User: The target is the sporulation initiation factor Spo0A C-terminal domain-containing protein.

Target sequence: MDKQTNIALRKTLDQIGASHSLKGYTYTIRAIEKCLDDRDALRCVMKEIYAKIAEENGTTASKVERNIRNLIEVTWINGNVNAINEIFGYTVSTKKGKPTNSEFIAVITDFVSLHGQEIESDSYKWRE

Starting antibody Fv: VH: QVQLVQSGAEVKKPGASVKVSCKASGYTFTSLHFHWVRQAPGQGLEWMGRIFPASDTTKYAPRLQDRVTMTRDTSTSTVYMELSSLRSEDTAVYYCASHDKTSFYWGQGTTVTVSS VL: DVVMTQSPLSLPVTLGQPASISCKSSQSLPPLIGFTSLNWFQQRPGQSPRRLIYQVSNRDPGVPDRFSGSGSGTDFTLKISRVEAEDVGVYYCLQIGQISSLFGQGTRLEIK

Predicted complex (target, then binder):
């Protein structure tokens, strides 16, 4: 993943209110990086992604999955509703309306790749 | 430089389906976003939907969402658009288009004729 | 529904004179998210379209500097400082969005 896309990804996660203090923040960045790498699984096969991240971090695939799920849950409870709705569409908003890990990773990957230059350069206008 | 080569012209009857292919060459397939755009005779461009092969993410125009399906085959660097329940107003040239961060490419177009 | 509206739809221009094409987005409720993925395309007779401008104002490689784009919010403009014979064709704006993308109806530029 190039530097511009990495910056756009971090700005996007920050804009939706994802917490830097959660291990899921870093794991999410690594998961998206693996989705974009041509040498890795092209379909975002989540089990393979969890296993590779776990190996890199001296942990288990189950813990990687759980930390990403926790990041999503905390973000949907405490995050920026307008930015979330912009990226994922309207929600009635409860934790029942939150995406799966796979859906979250796929949608963020698509958004950052589609709008990354505008996000990186701060020309992307977020809804307030 | 990316080149997009589409499948050949098709003639269909109302109620049938059509599947158009678009093969990308020259660039990393998974770094591209793909759009399908159609143009009825004498009309403007109509956006049908998009697919991002890296995440297998699709978005469809609301008017078409219940009749259109977009898929990819990463092993052949090919995206597909399938339109079902064809009507005479679906007669058009169907374009695939793709882009990365800096460049935008168009296929040659595929003529689909729907006649009763 | 959100639409992109171009004006004029037909634009006869004298060679060497400037041309200006407007593209405006409508708003529907709930309001759309504002961002600047606005593109301009040229389609010459019998050809596939080609992109001229991306992200409102950036020219694609090989596009002459007589083409310029500007605008913000809901209002965008493509300008040709001096029209040449090769500029004949139909011009489209396209807003690429997260959920869907929208073309304007097209502006036919002709030499009078």
């Amino acid at each position: 993943m190039d530097k511009q896309t990495n910056i756009a990804l971090r700005k996007t996660l920050d804009q939706i209110g994802a917490s830097h203090s959660l291990k899921g923040y870093t794991y999410t960045i690594r998961a998206i990086e693996k989705c974009l790498d041509d040498r890795d699984a092209l379909r975002c096969v989540m089990k393979e992604i969890y296993a590779k991240i776990a190996e890199e971090n001296g942990t288990t695939a189950s813990k990687v999955e759980r930390n990403i799920r926790n990041l999503i849950e905390v973000t949907w409870i405490n995050g920026n509703v307008n930015a979330i709705n912009e990226i994922f569409g309207y929600t009635v908003s409860t934790k029942k309306g939150k995406p799966t890990n796979s859906e979250f990773i796929a949608v963020i990957t698509d958004f950052v790749s589609l709008h990354g230059q505008e996000i990186e350069s701060d020309s992307y206008k977020w809804r307030e | 430089q990316v080149q997009l080569v589409q499948s050949g012209a098709e003639v269909k009857k109302p109620g049938a389906s059509v599947k158009v292919s678009c093969k990308a060459s020259g660039y990393t397939f998974t770094s591209l976003h793909f759009h399908w755009v159609r143009q009825a005779p004498g009309q403007g461009l109509e956006w049908m939907g998009r697919i991002f092969p890296a995440s297998d993410t699709t978005k469809y125009a609301p008017r078409l969402q219940d009749r259109v399906t977009m898929t990819r085959d990463t092993s052949t660097s090919t995206v597909y658009m399938e339109l079902s329940s064809l009507r005479s107003e679906d007669t058009a040239v169907y374009y695939c288009a793709s882009h990365d961060k800096t460049s935008f490419y168009w296929g040659q177009g595929t003529t689909v004729t729907v006649s009763s | 529904d959100v639409v992109m509206t171009q004006s004029p739809l037909s634009l006869p221009v004298t060679l060497g004179q400037p041309a200006s094409i407007s593209c405006k987005s409508s708003q529907s409720l709930p309001p759309l998210i504002g961002f600047t993925s606005l593109n301009w395309f040229q389609q010459r007779p019998g050809q596939s379209p080609r992109r001229l401008i991306y992200q409102v104002s950036n020219r694609d490689p090989g596009v002459p500097d007589r083409f310029s784009g500007s605008g913000s919010g809901t209002d965008f403009t493509l300008k040709i400082s001096r029209v040449e014979a090769e500029d004949v064709g139909v011009y489209y704006c396209l807003q690429i969005g997260q959920i869907s993308s929208l073309f304007g109806q097209g502006t036919r530029l002709e030499i009078k």

Expert: All structures and binding effects here are computed estimates that experiments would need to confirm.

User: Numbering sequentially along each chain, VL I99 in CDR-L3 has no steady target contact. Should I99L go into affinity maturation?

Expert: Yes; it is predicted to boost binding and becomes the working design. Leucine rests against target loop residue G89, which its different branching may help it reach. The VL Q98 backbone also gains a hydrogen bond to target H115.

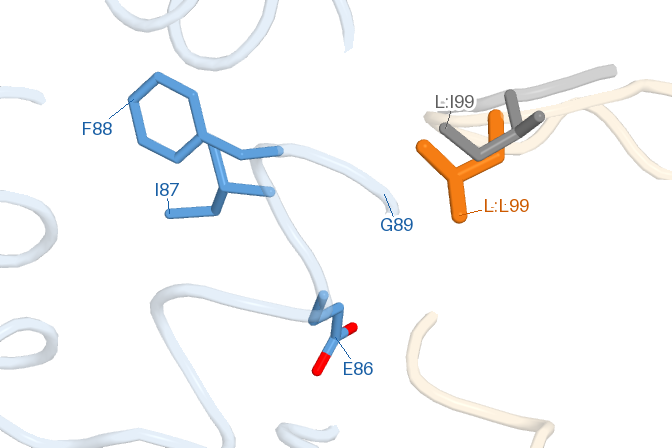
VL I99L beside target E86, I87, F88 and G89, with the old side chain gray, the new orange and target residues blue. In every panel, a dashed line is a polar contact in that particular model; the text counts only contacts that most of the models share.

User: VH R50 in CDR-H2 forms a salt bridge with target D110 and touches L114. Is R50H worse at binding?

Expert: Yes, it is predicted to be far worse, with no reliable pose. Shorter and mostly neutral, histidine probably cannot maintain the salt bridge.

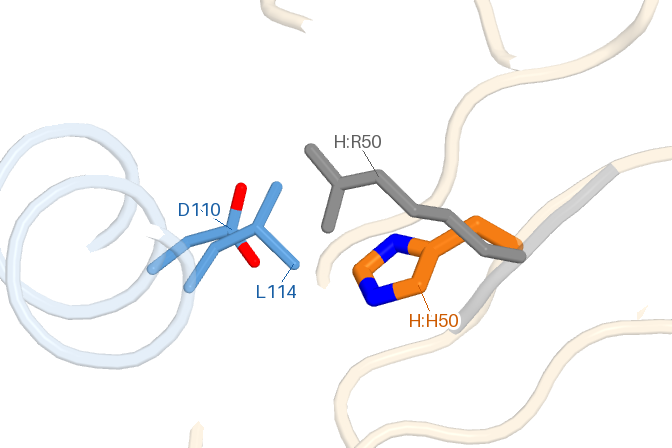
VH R50H overlaid on the earlier pose, with target D110 and L114.

User: VL P30 in CDR-L1 grazes target R127. How does P30D change affinity?

Expert: Predicted affinity falls sharply, and no convincing binding geometry emerges. The added negative charge may be unwelcome near target E86.

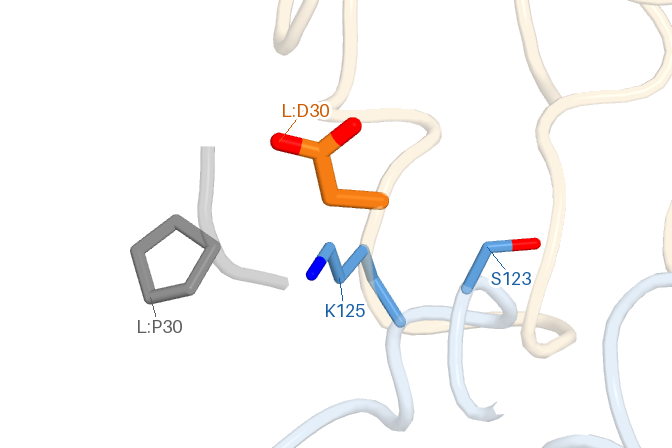
VL P30D overlaid on the earlier pose, with target S123 and K125.

User: Does replacing that same proline with asparagine, VL P30N, enhance affinity?

Expert: Yes, modelled affinity is enhanced, and the substitution is kept. Asparagine only brushes target E86 and H115, but VL L32 gains packing and a backbone hydrogen bond with target E86, while VL I33 reaches target F111. A neutral replacement for proline may let the loop settle closer.

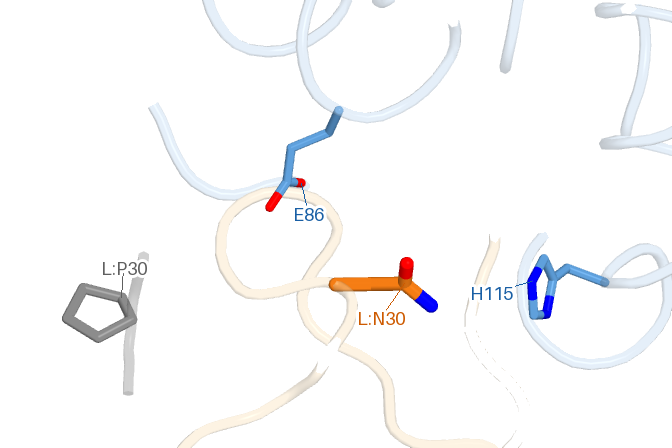
VL P30N near target E86 and H115, with the old binder overlaid on the new pose.

User: In CDR-L1, VL L32 contacts target N82, A83, E86 and R127, and VL I33 contacts target E86, F111, Y124 and W126. Should L32F with I33L go forward?

Expert: Yes; the pair is expected to strengthen binding and joins the working design. Phenylalanine meets target N82 and E86, and leucine meets A83, E86, I87 and F111. Both retain backbone hydrogen bonds to E86, though VH F52 loses target L36. A better fit against the helix is plausible, but neither substitution can be credited alone.

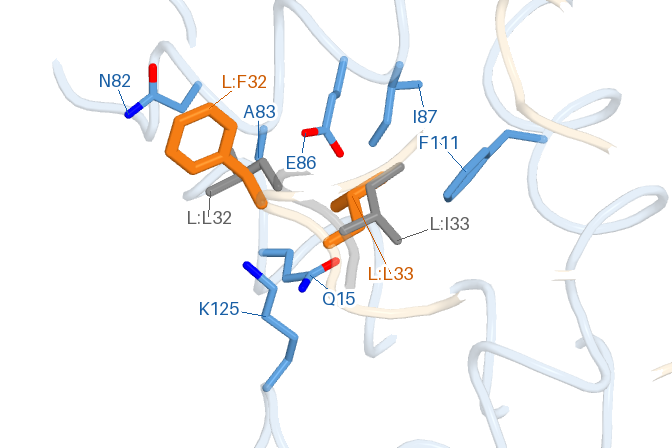
VL L32F and I33L with target N82, A83, E86, I87 and F111.

User: VH A54 in CDR-H2 scarcely reaches target L42. Is the A54N candidate a weaker binder?

Expert: No, it is predicted to be equivalent, so alanine stays. Asparagine hydrogen-bonds to the target C35 backbone, perhaps only repaying the cost of shedding water.

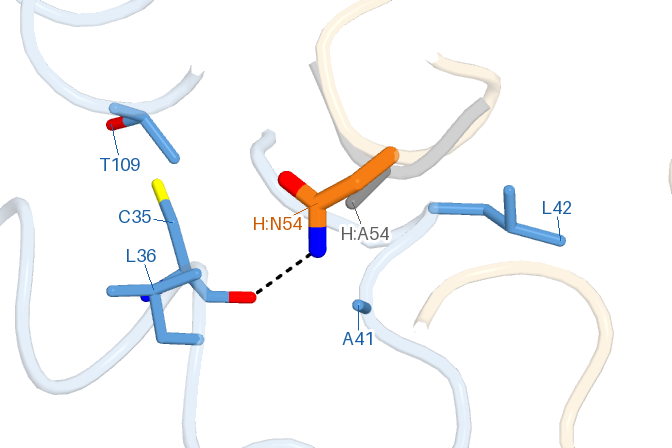
VH A54N with target C35, L36 and L42.

User: In CDR-H2, VH S55 touches target A106 and hydrogen-bonds to its backbone, while VH T57 lies against target D110. Describe the effect of S55V with T57V.

Expert: Predicted affinity rises, and both are kept. VH V55 contacts target C35, A106 and T109, and VH V57 contacts target A106 and D110. VH H33 gains a hydrogen bond to the target L114 backbone, while VL Q55 loses target Q117. Together, the valines' nonpolar packing seems to outweigh serine's lost bond.

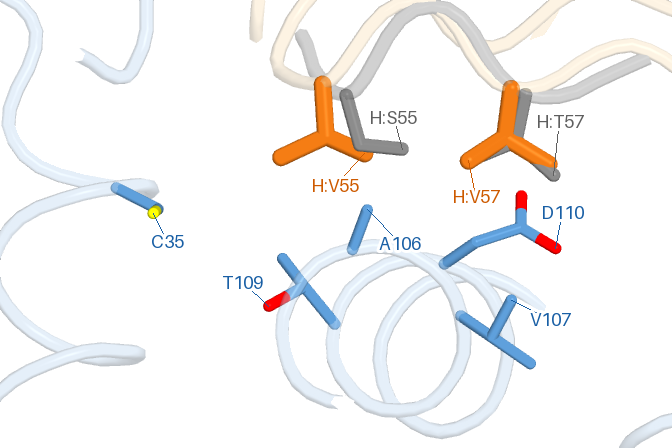
VH S55V and T57V with target C35, A106, T109 and D110.

User: VL Q55 in CDR-L2 touches target E118. VL Q98 in CDR-L3 touches target I87 and F111 and hydrogen-bonds to the I87 backbone. Does Q55K with Q98Y enhance affinity?

Expert: No, computed affinity is comparable, and neither is adopted. Lysine adds a hydrogen bond to target Q117. Tyrosine packs more broadly and bonds to target D110 and the V107 backbone. Losing the bonds from VL Q98 to target I87 and from VH H33 to target L114 may offset these gains.

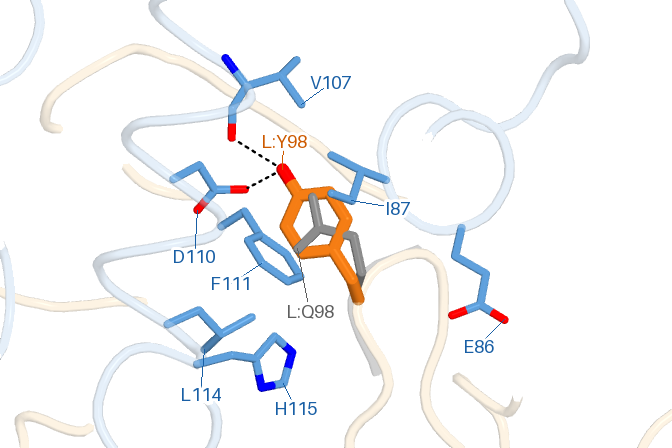
VL Q98Y with target I87, V107, D110, F111, L114 and H115.

User: VH V57 sits against target A106 and D110. Should V57M go into affinity maturation?

Expert: It is optional; predicted binding is essentially unaffected, and valine stays. Methionine additionally reaches target V107, but VH V55 loses target C35, possibly an even trade.

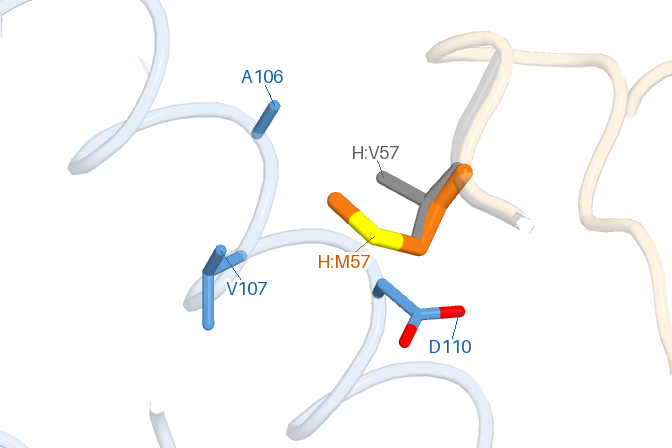
VH V57M with target A106, V107 and D110.

User: VH H33 in CDR-H1 contacts target S113 and L114, bonding to the latter's backbone. Does H33R bind less well?

Expert: Yes, predicted binding is far worse, without a trustworthy pose. Arginine may be too long for this spot against the helix.

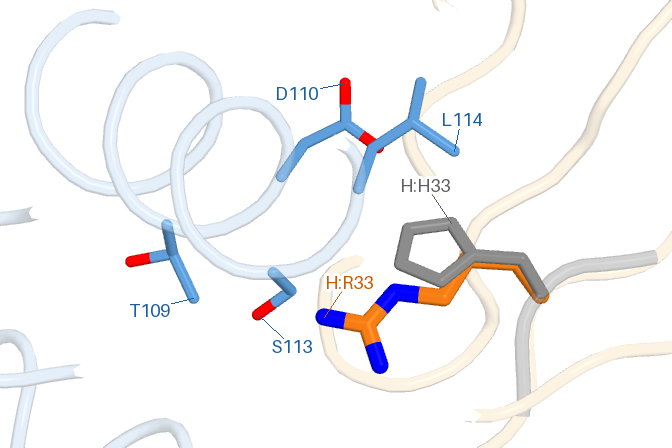
VH H33R overlaid on the earlier pose, with target D110, S113 and L114.

User: VL Q55 touches target E118, and VL L99 touches target G89. What follows from Q55E with L99D?

Expert: Predicted affinity falls, so the pair is dropped. Glutamate contacts target Q117 and E118, bringing like charges together, while aspartate hardly reaches G89. Repulsion, lost packing or both could be responsible.

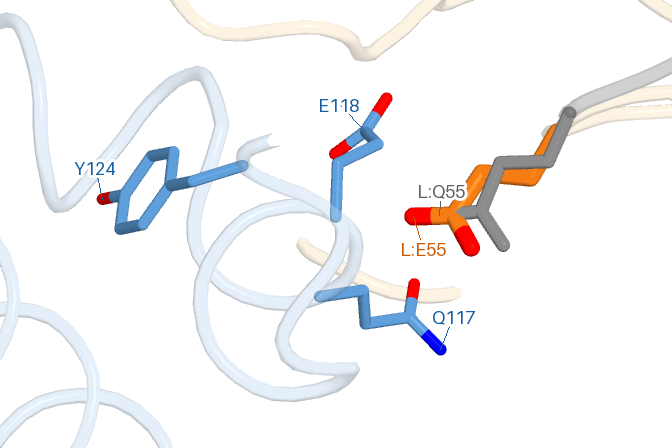
VL Q55E with target Q117, E118 and Y124.

User: In CDR-L3, VL I96 rests on target L114, and VL L99 on target G89. Does I96N with L99F improve affinity?

Expert: No, modelled affinity is diminished. Phenylalanine spreads across target E86 through G89, but asparagine only skims L114. VH H33 also loses its hydrogen bond to target L114, and VL L33 loses target I87. These losses probably outweigh the ring's added contacts.

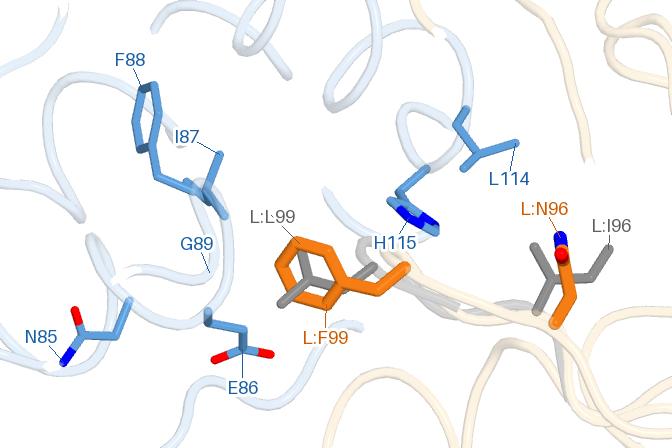
VL I96N and L99F with target E86 through G89 and L114.

User: VL F32 now contacts target N80, N82, A83 and E128, and its backbone bonds to E86. Should F32W go forward?

Expert: It is optional; expected binding is about the same, so phenylalanine remains. Tryptophan keeps the backbone bond and touches target N82, A83 and E86, while VH F52 regains target L36. Either ring seems to fit.

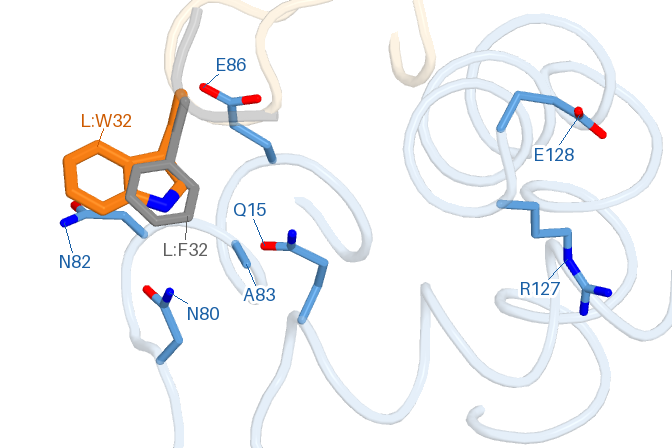
VL F32W with target N80, N82, A83, E86 and E128.

User: VH V55 contacts target C35, A106 and T109, while VL Q98 touches target I87 and F111 and bonds to the I87 backbone. Is the candidate with VH V55P and VL Q98I worse?

Expert: Yes, it is predicted to bind less well. Proline exchanges target C35 for C44. Isoleucine meets target D110 and F111, and its backbone bonds to H115, but the I87 bond disappears. That loss or proline's rigidity may explain the decline.

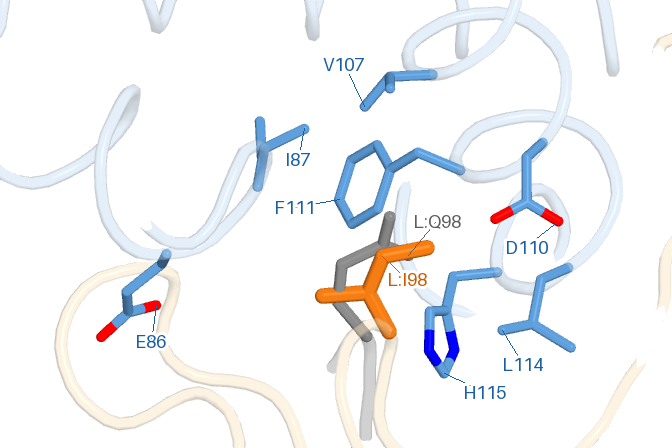
VL Q98I with target I87, D110, F111 and H115.

User: Which design comes out best?

Expert: The working design with VH S55V and T57V and VL P30N, L32F, I33L and I99L is predicted to bind far better than the start, with a confidently modelled interface.

Final sequence: VH: QVQLVQSGAEVKKPGASVKVSCKASGYTFTSLHFHWVRQAPGQGLEWMGRIFPAVDVTKYAPRLQDRVTMTRDTSTSTVYMELSSLRSEDTAVYYCASHDKTSFYWGQGTTVTVSS VL: DVVMTQSPLSLPVTLGQPASISCKSSQSLNPFLGFTSLNWFQQRPGQSPRRLIYQVSNRDPGVPDRFSGSGSGTDFTLKISRVEAEDVGVYYCLQIGQLSSLFGQGTRLEIK

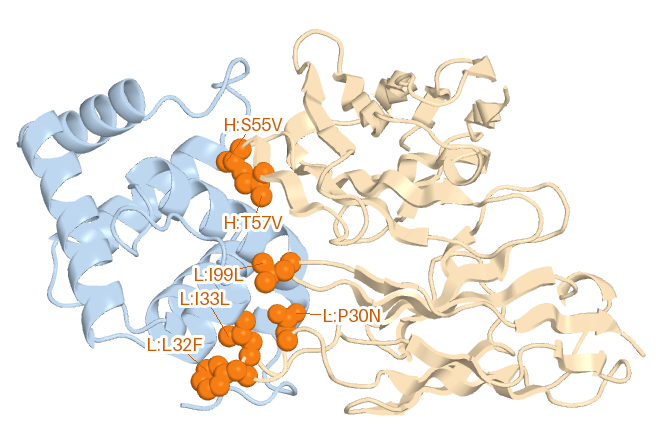
The final complex, with the target pale blue, the binder pale orange and substituted side chains as orange spheres.

User: What does this target want from a binder?

Expert: The predictions favor nonpolar packing around retained polar anchors. Those anchors include salt bridges from VH R50 and K101 to target D110 and D2, respectively, and hydrogen bonds from VH H33 and VL Q98 to the target L114 and I87 backbones.

For packing, they favor valines at VH 55 and 57 near target A106, an aromatic at VL 32 with leucine at VL 33 around target E86, VL I96 against target L114, and VL L99 against target G89. Neutral asparagine suits VL 30.

They disfavor histidine at VH 50, arginine at VH 33 and aspartate at VL 30. Paired substitutions also suggest caution with acidic residues at VL 55 and 99, a polar VL 96, and proline at VH 55 alongside isoleucine at VL 98. Extra bulk at VH 57 or VL 32 brings no further predicted gain.